# Shaping a minibinder for a GlnB-like protein

The target is nitrogen fixation nifHD2 region GlnB-like protein 1 from *Methanosarcina barkeri*. Its site combines an acidic helical surface with neighboring loops and strands.

Target sequence: MKMVRAILRPEWTEEVTDGLAEAGYYSLTKINVFGRGKQKGITVGDVHYDELAKTMIMMAVEDEAVDKVIKIISGKAYTGNMGDGKIFVNTIEAAYTISSGEKGL

Starting binder, 89 residues: NEEEENKILTPGEIEEVKARKAELKAEYQRYKAVYIERERRIIELAEASGSPAAVAEIRRLKVAKAETFAVMRALRAQSRHAFRMLRNQ

A model of the two together, with the target as the first chain:
Amino acid sequence: MKMVRAILRPEWTEEVTDGLAEAGYYSLTKINVFGRGKQKGITVGDVHYDELAKTMIMMAVEDEAVDKVIKIISGKAYTGNMGDGKIFVNTIEAAYTISSGEKGL
Amino acid sequence: NEEEENKILTPGEIEEVKARKAELKAEYQRYKAVYIERERRIIELAEASGSPAAVAEIRRLKVAKAETFAVMRALRAQSRHAFRMLRNQ
């Protein structure tokens, strides 16, 4: 089991979640975040912001699904411009379904 | 709407929805390419200069970018509707 966390441009979130749903990956959580990128933030008109609004998509998947999920997210979120975001993958030691008490995904 | 998305389609209607979904996807990708290029230009201008002319062009590009995104959202919504119609078959 792996946790996939994708930090994305807010404007690409809907395309990404649609692509994931079309591939059968409907279960996910969206979290509004503010991040400070590798560089110096962004200037909007005359105002400079050190932190940018982003959307984090968080989803738990079986190990075999990780590469497909990453391909979908990356393909939908890619622009080539600075600020496309990042995907983190880490192991889930255990997961529990509250309604059933069952262990696992 | 949900009632239309649950309608049972004839084989001919299914092919029509598939064709429309493909057209929506293609049009969406064209607008997306324009959106990304406008963002690239904004970044280029912001890195090169802070002149009044550059600031004015950045503002113009931001408006054009927002207008393009509004079209993309409308196309995305139509594409989602088409997908749901096909999925419910």

Every structure here, like every gain, loss or tie in binding, is computed rather than measured. Mutations are always in the binder, and each mutant is built on the best design so far.

## The acidic helix and its surroundings

The first mutant is Y28F/I43Y/R76L. Originally, Y28 hydrogen-bonds to target E15, I43 rests against target N81, and R76 forms a salt bridge with target D18. Relative to the start, these mutations make the predicted interaction stronger, and all are kept. F28 still meets target E15, Y43 grazes target M82, and L76 lies along target E14, E15 and D18. Acidic side chains have nonpolar stems, which may suit leucine, though no single mutation can take the credit.

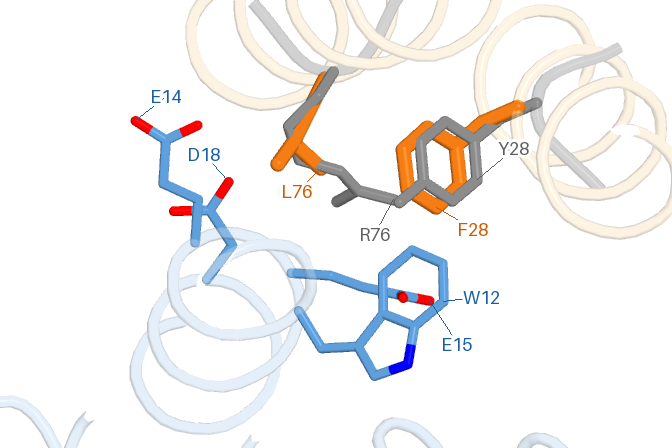
R76L and Y28F near target W12, E14, E15 and D18, with old side chains gray, new ones orange and target residues blue. Each close-up shows one of several predicted models, with close polar atoms joined by dashes; some don't hold up in repeat predictions, and the text doesn't count them.

I36N/L76R/R87M changes I36, which touches target W12, T79 and N81, along with L76 on the acidic helix and R87, which has no stable partner. This mutant will presumably bind far more weakly than the best design so far. It has no reliable bound structure, but a polar asparagine may be a poor neighbor for the target's tryptophan.

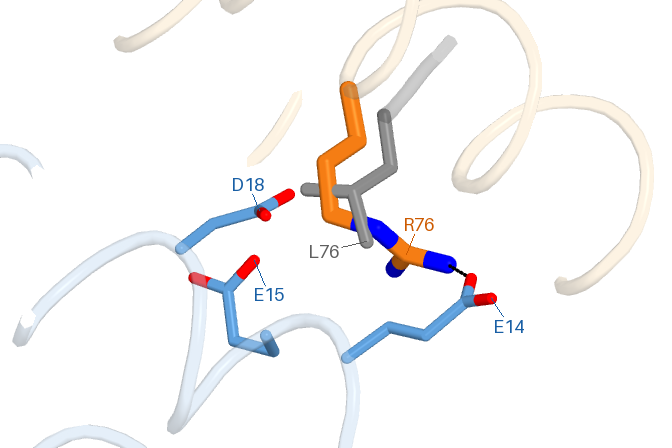
L76R beside target E14, E15 and D18.

In K65M/F69L/R73K, the old K65 has no lasting contact, F69 leans on target E11, and R73 pairs with target E14. Predicted binding strength grows, and this becomes the best design so far. M65 reaches target Y49, L69 stays against target E11, and K73 only brushes target E14. Binder I58 also meets target V44, so added nonpolar contact may outweigh the lost salt bridge.

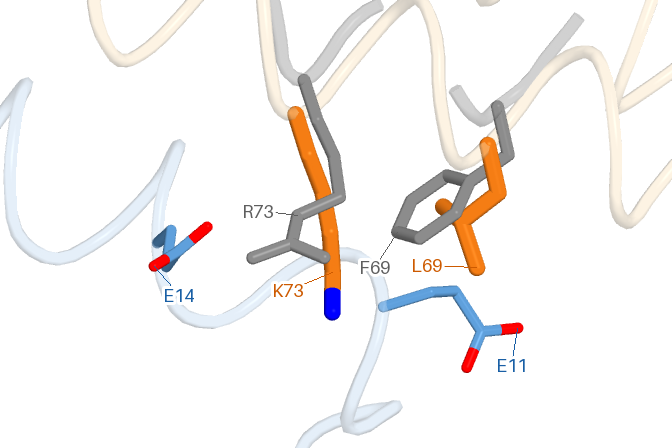
F69L and R73K beside target E11 and E14.

## Around target R9, Y49 and N81

R38Q/S51G/K62L alters two residues without stable contacts, plus K62, which lies against target Y49 and hydrogen-bonds to the backbone of target H48. It is predicted to tie with the best design so far and is not kept. L62 still touches target Y49, suggesting that the hydrogen bond is dispensable.

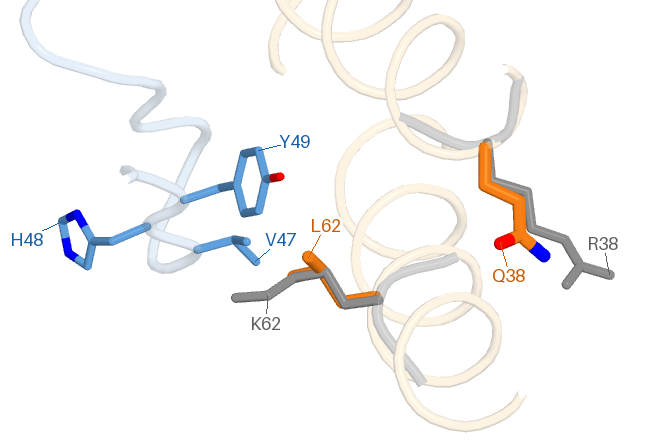
K62L and R38Q, with target V47, H48 and Y49.

Next is E39D/Y43I/K62R. E39 forms a salt bridge with target R9 and hydrogen bonds with target Y49 and N81. Y43 now sits against target I42, Y49 and N81, and K62 shares that target tyrosine. The mutations make the modelled interaction far weaker, leaving no dependable placement. Aspartate keeps the charge but is one carbon shorter, so it may not reach glutamate's partners, although the other mutations could also be responsible.

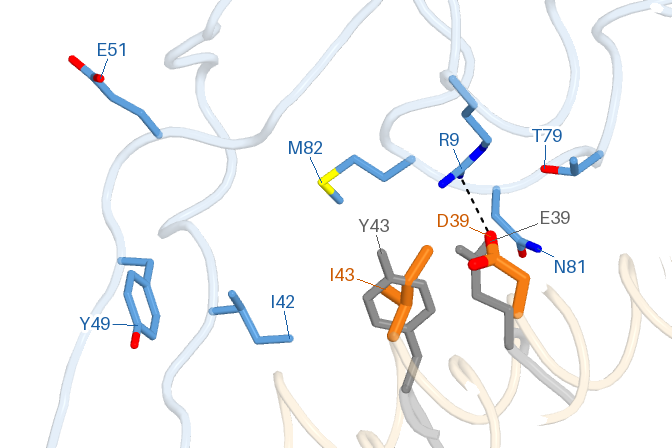
E39D and Y43I among target R9, I42, Y49, N81 and M82.

K21N/E39Q/L76Y replaces K21, which pairs with target E22, E39 in its polar network, and L76 against target E14 and E15. Binding is expected to be far weaker than for the best design so far, and the bound geometry is uncertain. Neutral amides cannot form either salt bridge, and tyrosine may be too bulky at 76.

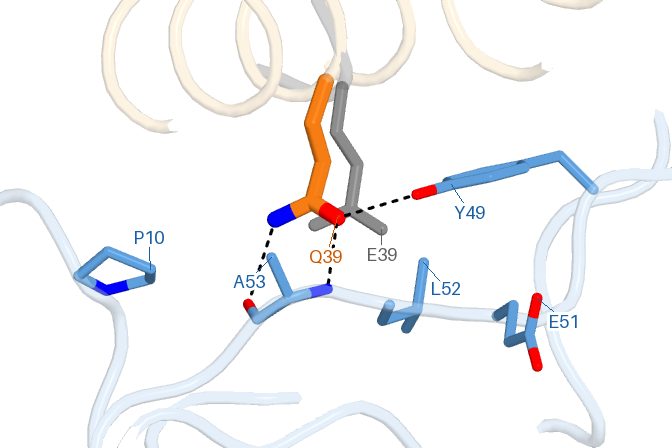
E39Q, with the old binder laid onto the new pose, near target P10, Y49 and E51.

Before Y43S/A46M/S49L, both Y43 and A46 contact target I42, while S49 skims target V44. With these mutations, computed binding strength shrinks. M46 still meets target I42, but S43 and L49 hold no steady contacts. Serine probably leaves bare the surface that the aromatic ring covers.

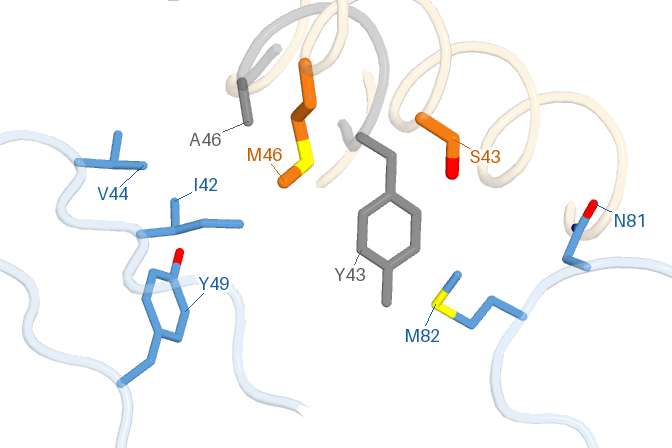
Y43S and A46M with target I42, V44, Y49, N81 and M82.

Q29R/E39K/L69N changes the hydrogen-bond partner of target E15 at 29, the partner of target R9 at 39, and the leucine against target E11. In the prediction it loses heavily to the best design so far, with no trustworthy bound arrangement. Lysine at 39 could repel target R9, though its effect is not isolated.

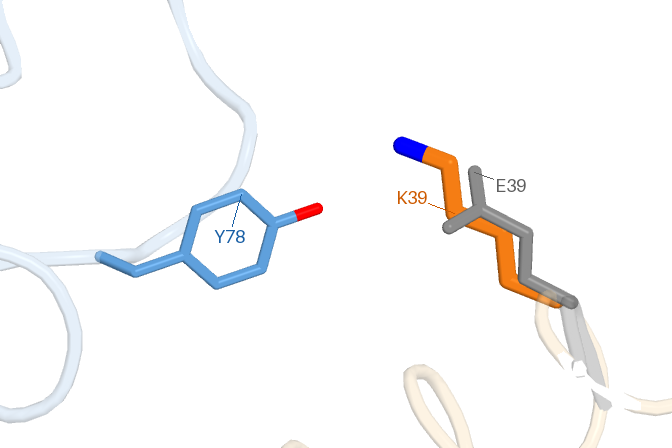
E39K, with the old binder overlaid on the new pose, near target Y78.

Y35H/Y43M/F83K replaces three aromatic residues: Y35 on target E11 and W12, Y43 on the patch around target Y49, and F83 on target E22. This makes the predicted interaction far weaker. H35 still touches target W12 but lacks the hydrogen bond to target E11, M43 meets target N81 and M82, and K83 pairs with target D18. Binder K21 also loses target E22. One new salt bridge apparently cannot repay these scattered losses.

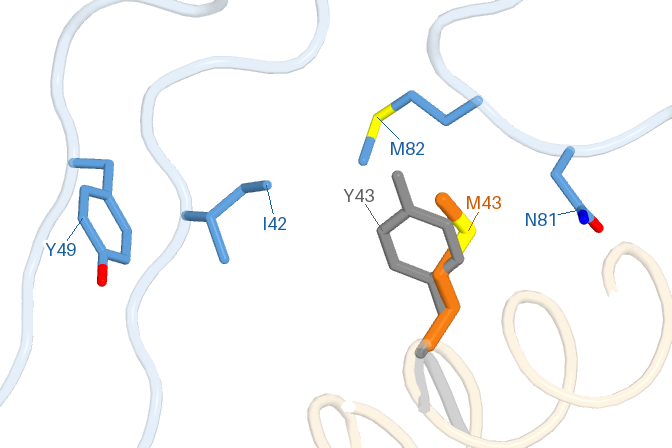
Y43M beside target I42, Y49, N81 and M82.

G50S changes a loop glycine that only grazes target V44. Predicted binding is on par with the best design so far, so glycine stays. Serine makes the same faint contact, suggesting that this edge tolerates a small side chain without rewarding it.

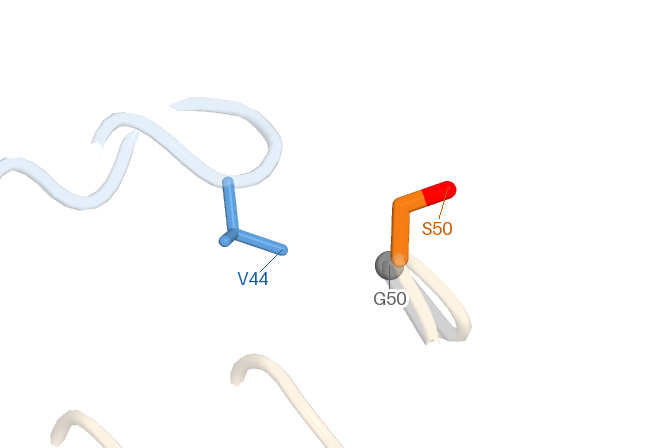
G50S beside target V44.

A26E/Y43I/L69W alters A26, which has no stable partner, Y43 against target I42, Y49 and N81, and L69 against target E11. Computed binding strength falls sharply, and no reliable complex emerges. Isoleucine may cover less surface than tyrosine, and tryptophan may crowd position 69.

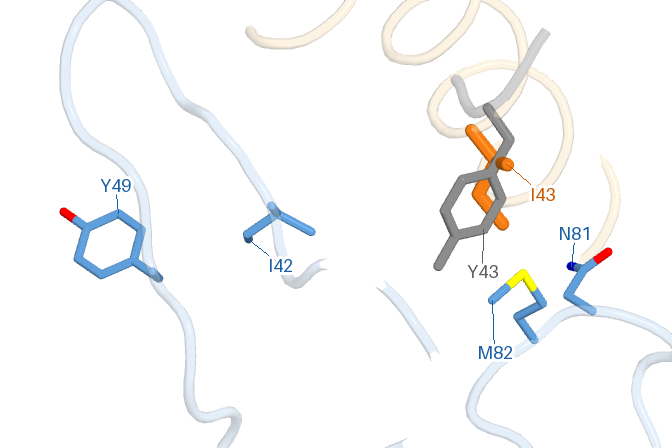
Y43I with target I42, Y49, N81 and M82.

## Target W12 and its neighbors

In M72A/L76R/A82L, the old M72 rests on target W12, L76 touches target E14 and E15, and A82 has no lasting contact. The mutant is predicted to lose slightly to the best design so far. A72 hardly reaches target W12, L82 finds no partner, and R76 forms salt bridges with target D18 and E22. Such exposed charge pairs may gain little because both partners must give up water.

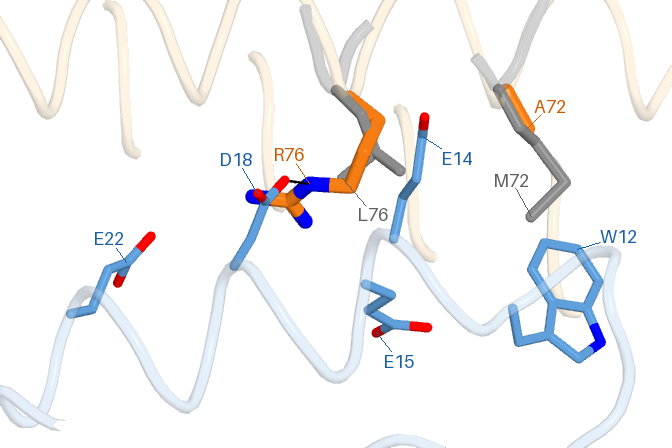
L76R and M72A near target W12, E14, E15, D18 and E22.

M72A alone trims the same methionine away from target W12. This makes the predicted interaction stronger, and it is carried forward. A72 scarcely touches the tryptophan, but binder F28 and L69 now contact it while I36 lets go. The smaller residue may let its neighbors fit the ring better. By comparison, the previous mutant's deficit points to L76R, A82L or both.

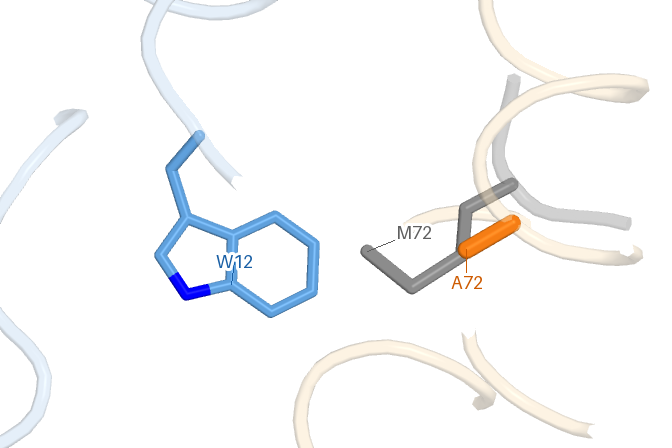
M72A beside target W12.

K32Y/L69R/L76Y replaces the leucines over target E11, W12, E14 and E15. It also replaces K32, which lies on target W12, pairs with target E15 and hydrogen-bonds to the backbone of target K76. Expected binding is far weaker than for the best design so far, with no credible placement. Tyrosine probably cannot reproduce lysine's combination of flexible stem and charged tip, though either leucine's loss may matter too.

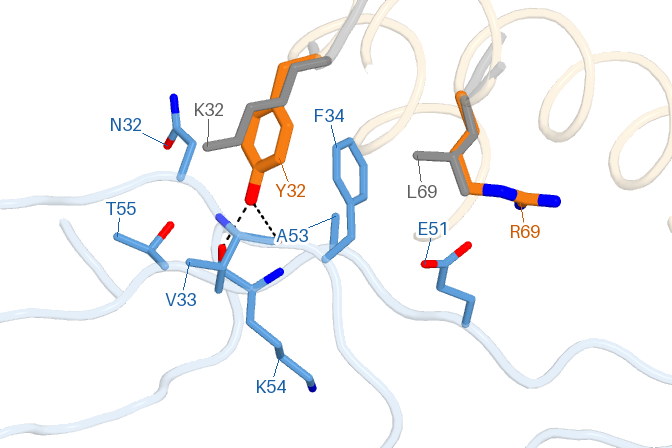
K32Y and L69R, with the old binder laid onto the new pose, near target F34, E51 and K54.

## The strand at target Y49 and the acidic flank

R40S/I42F/K62W changes R40 and I42, which lightly touch the target's N81 and I42 respectively, and K62 on target Y49. Predicted binding strength shrinks. F42 and W62 both press against target Y49, while binder E39 loses its contacts with that residue. The large rings may displace a more useful interaction.

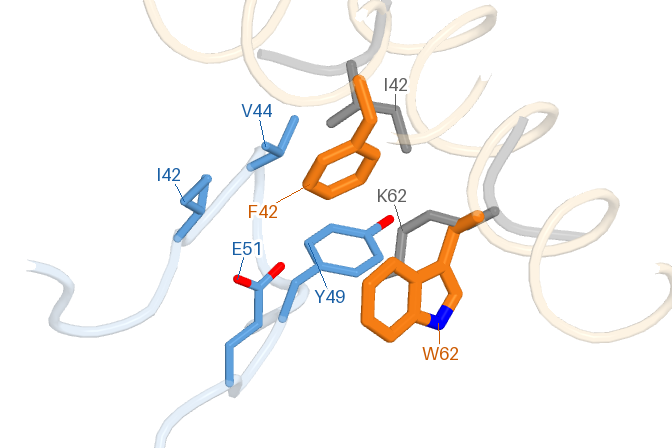
K62W and I42F near target I42, V44, Y49 and E51.

K62E/A66E/L76R replaces K62 on target Y49, A66 with no steady partner, and L76 on target E14 and E15. Against the best design so far, it loses on predicted binding. Neither new glutamate holds a contact, R76 pairs with target D18, and binder E39 again loses target Y49. Added negative charge may suit this acidic site poorly.

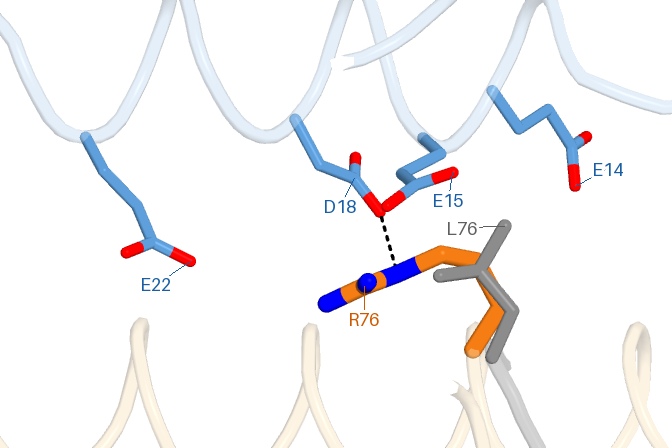
L76R with target E14, E15, D18 and E22.

## The whole interface

The best design overall carries Y28F/I43Y/K65M/F69L/M72A/R73K/R76L and is predicted to bind far more strongly than the start, with a confidently modelled interface.

Final sequence: NEEEENKILTPGEIEEVKARKAELKAEFQRYKAVYIERERRIYELAEASGSPAAVAEIRRLKVAMAETLAVAKALLAQSRHAFRMLRNQ

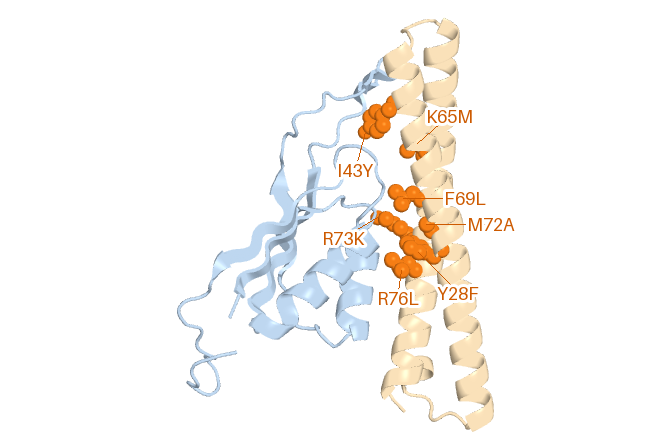
The final complex, with the target pale blue, the binder pale orange and side chains that differ from the start as orange spheres.

The predictions favor nonpolar cover over target W12 and the acidic helix, supplied by binder F28, Y35, L69 and L76, with a small alanine at 72. They favor lysine at 32 for target E15 and glutamate at 39 for target R9, Y49 and N81, flanked by a hydrophobic I36 and an aromatic Y43. At the edge, binder K21, K25 and R80 pair with target E22 or D18, and F83 rests against target E22.

Most of these preferences are inferred from combined mutations, and only M72A shows a predicted benefit in isolation. With that caution, the predictions argue against replacing binder E39 or Y43, putting polar or very bulky residues at 69, placing arginine or tyrosine at 76, and surrounding target Y49 with extra rings or acids.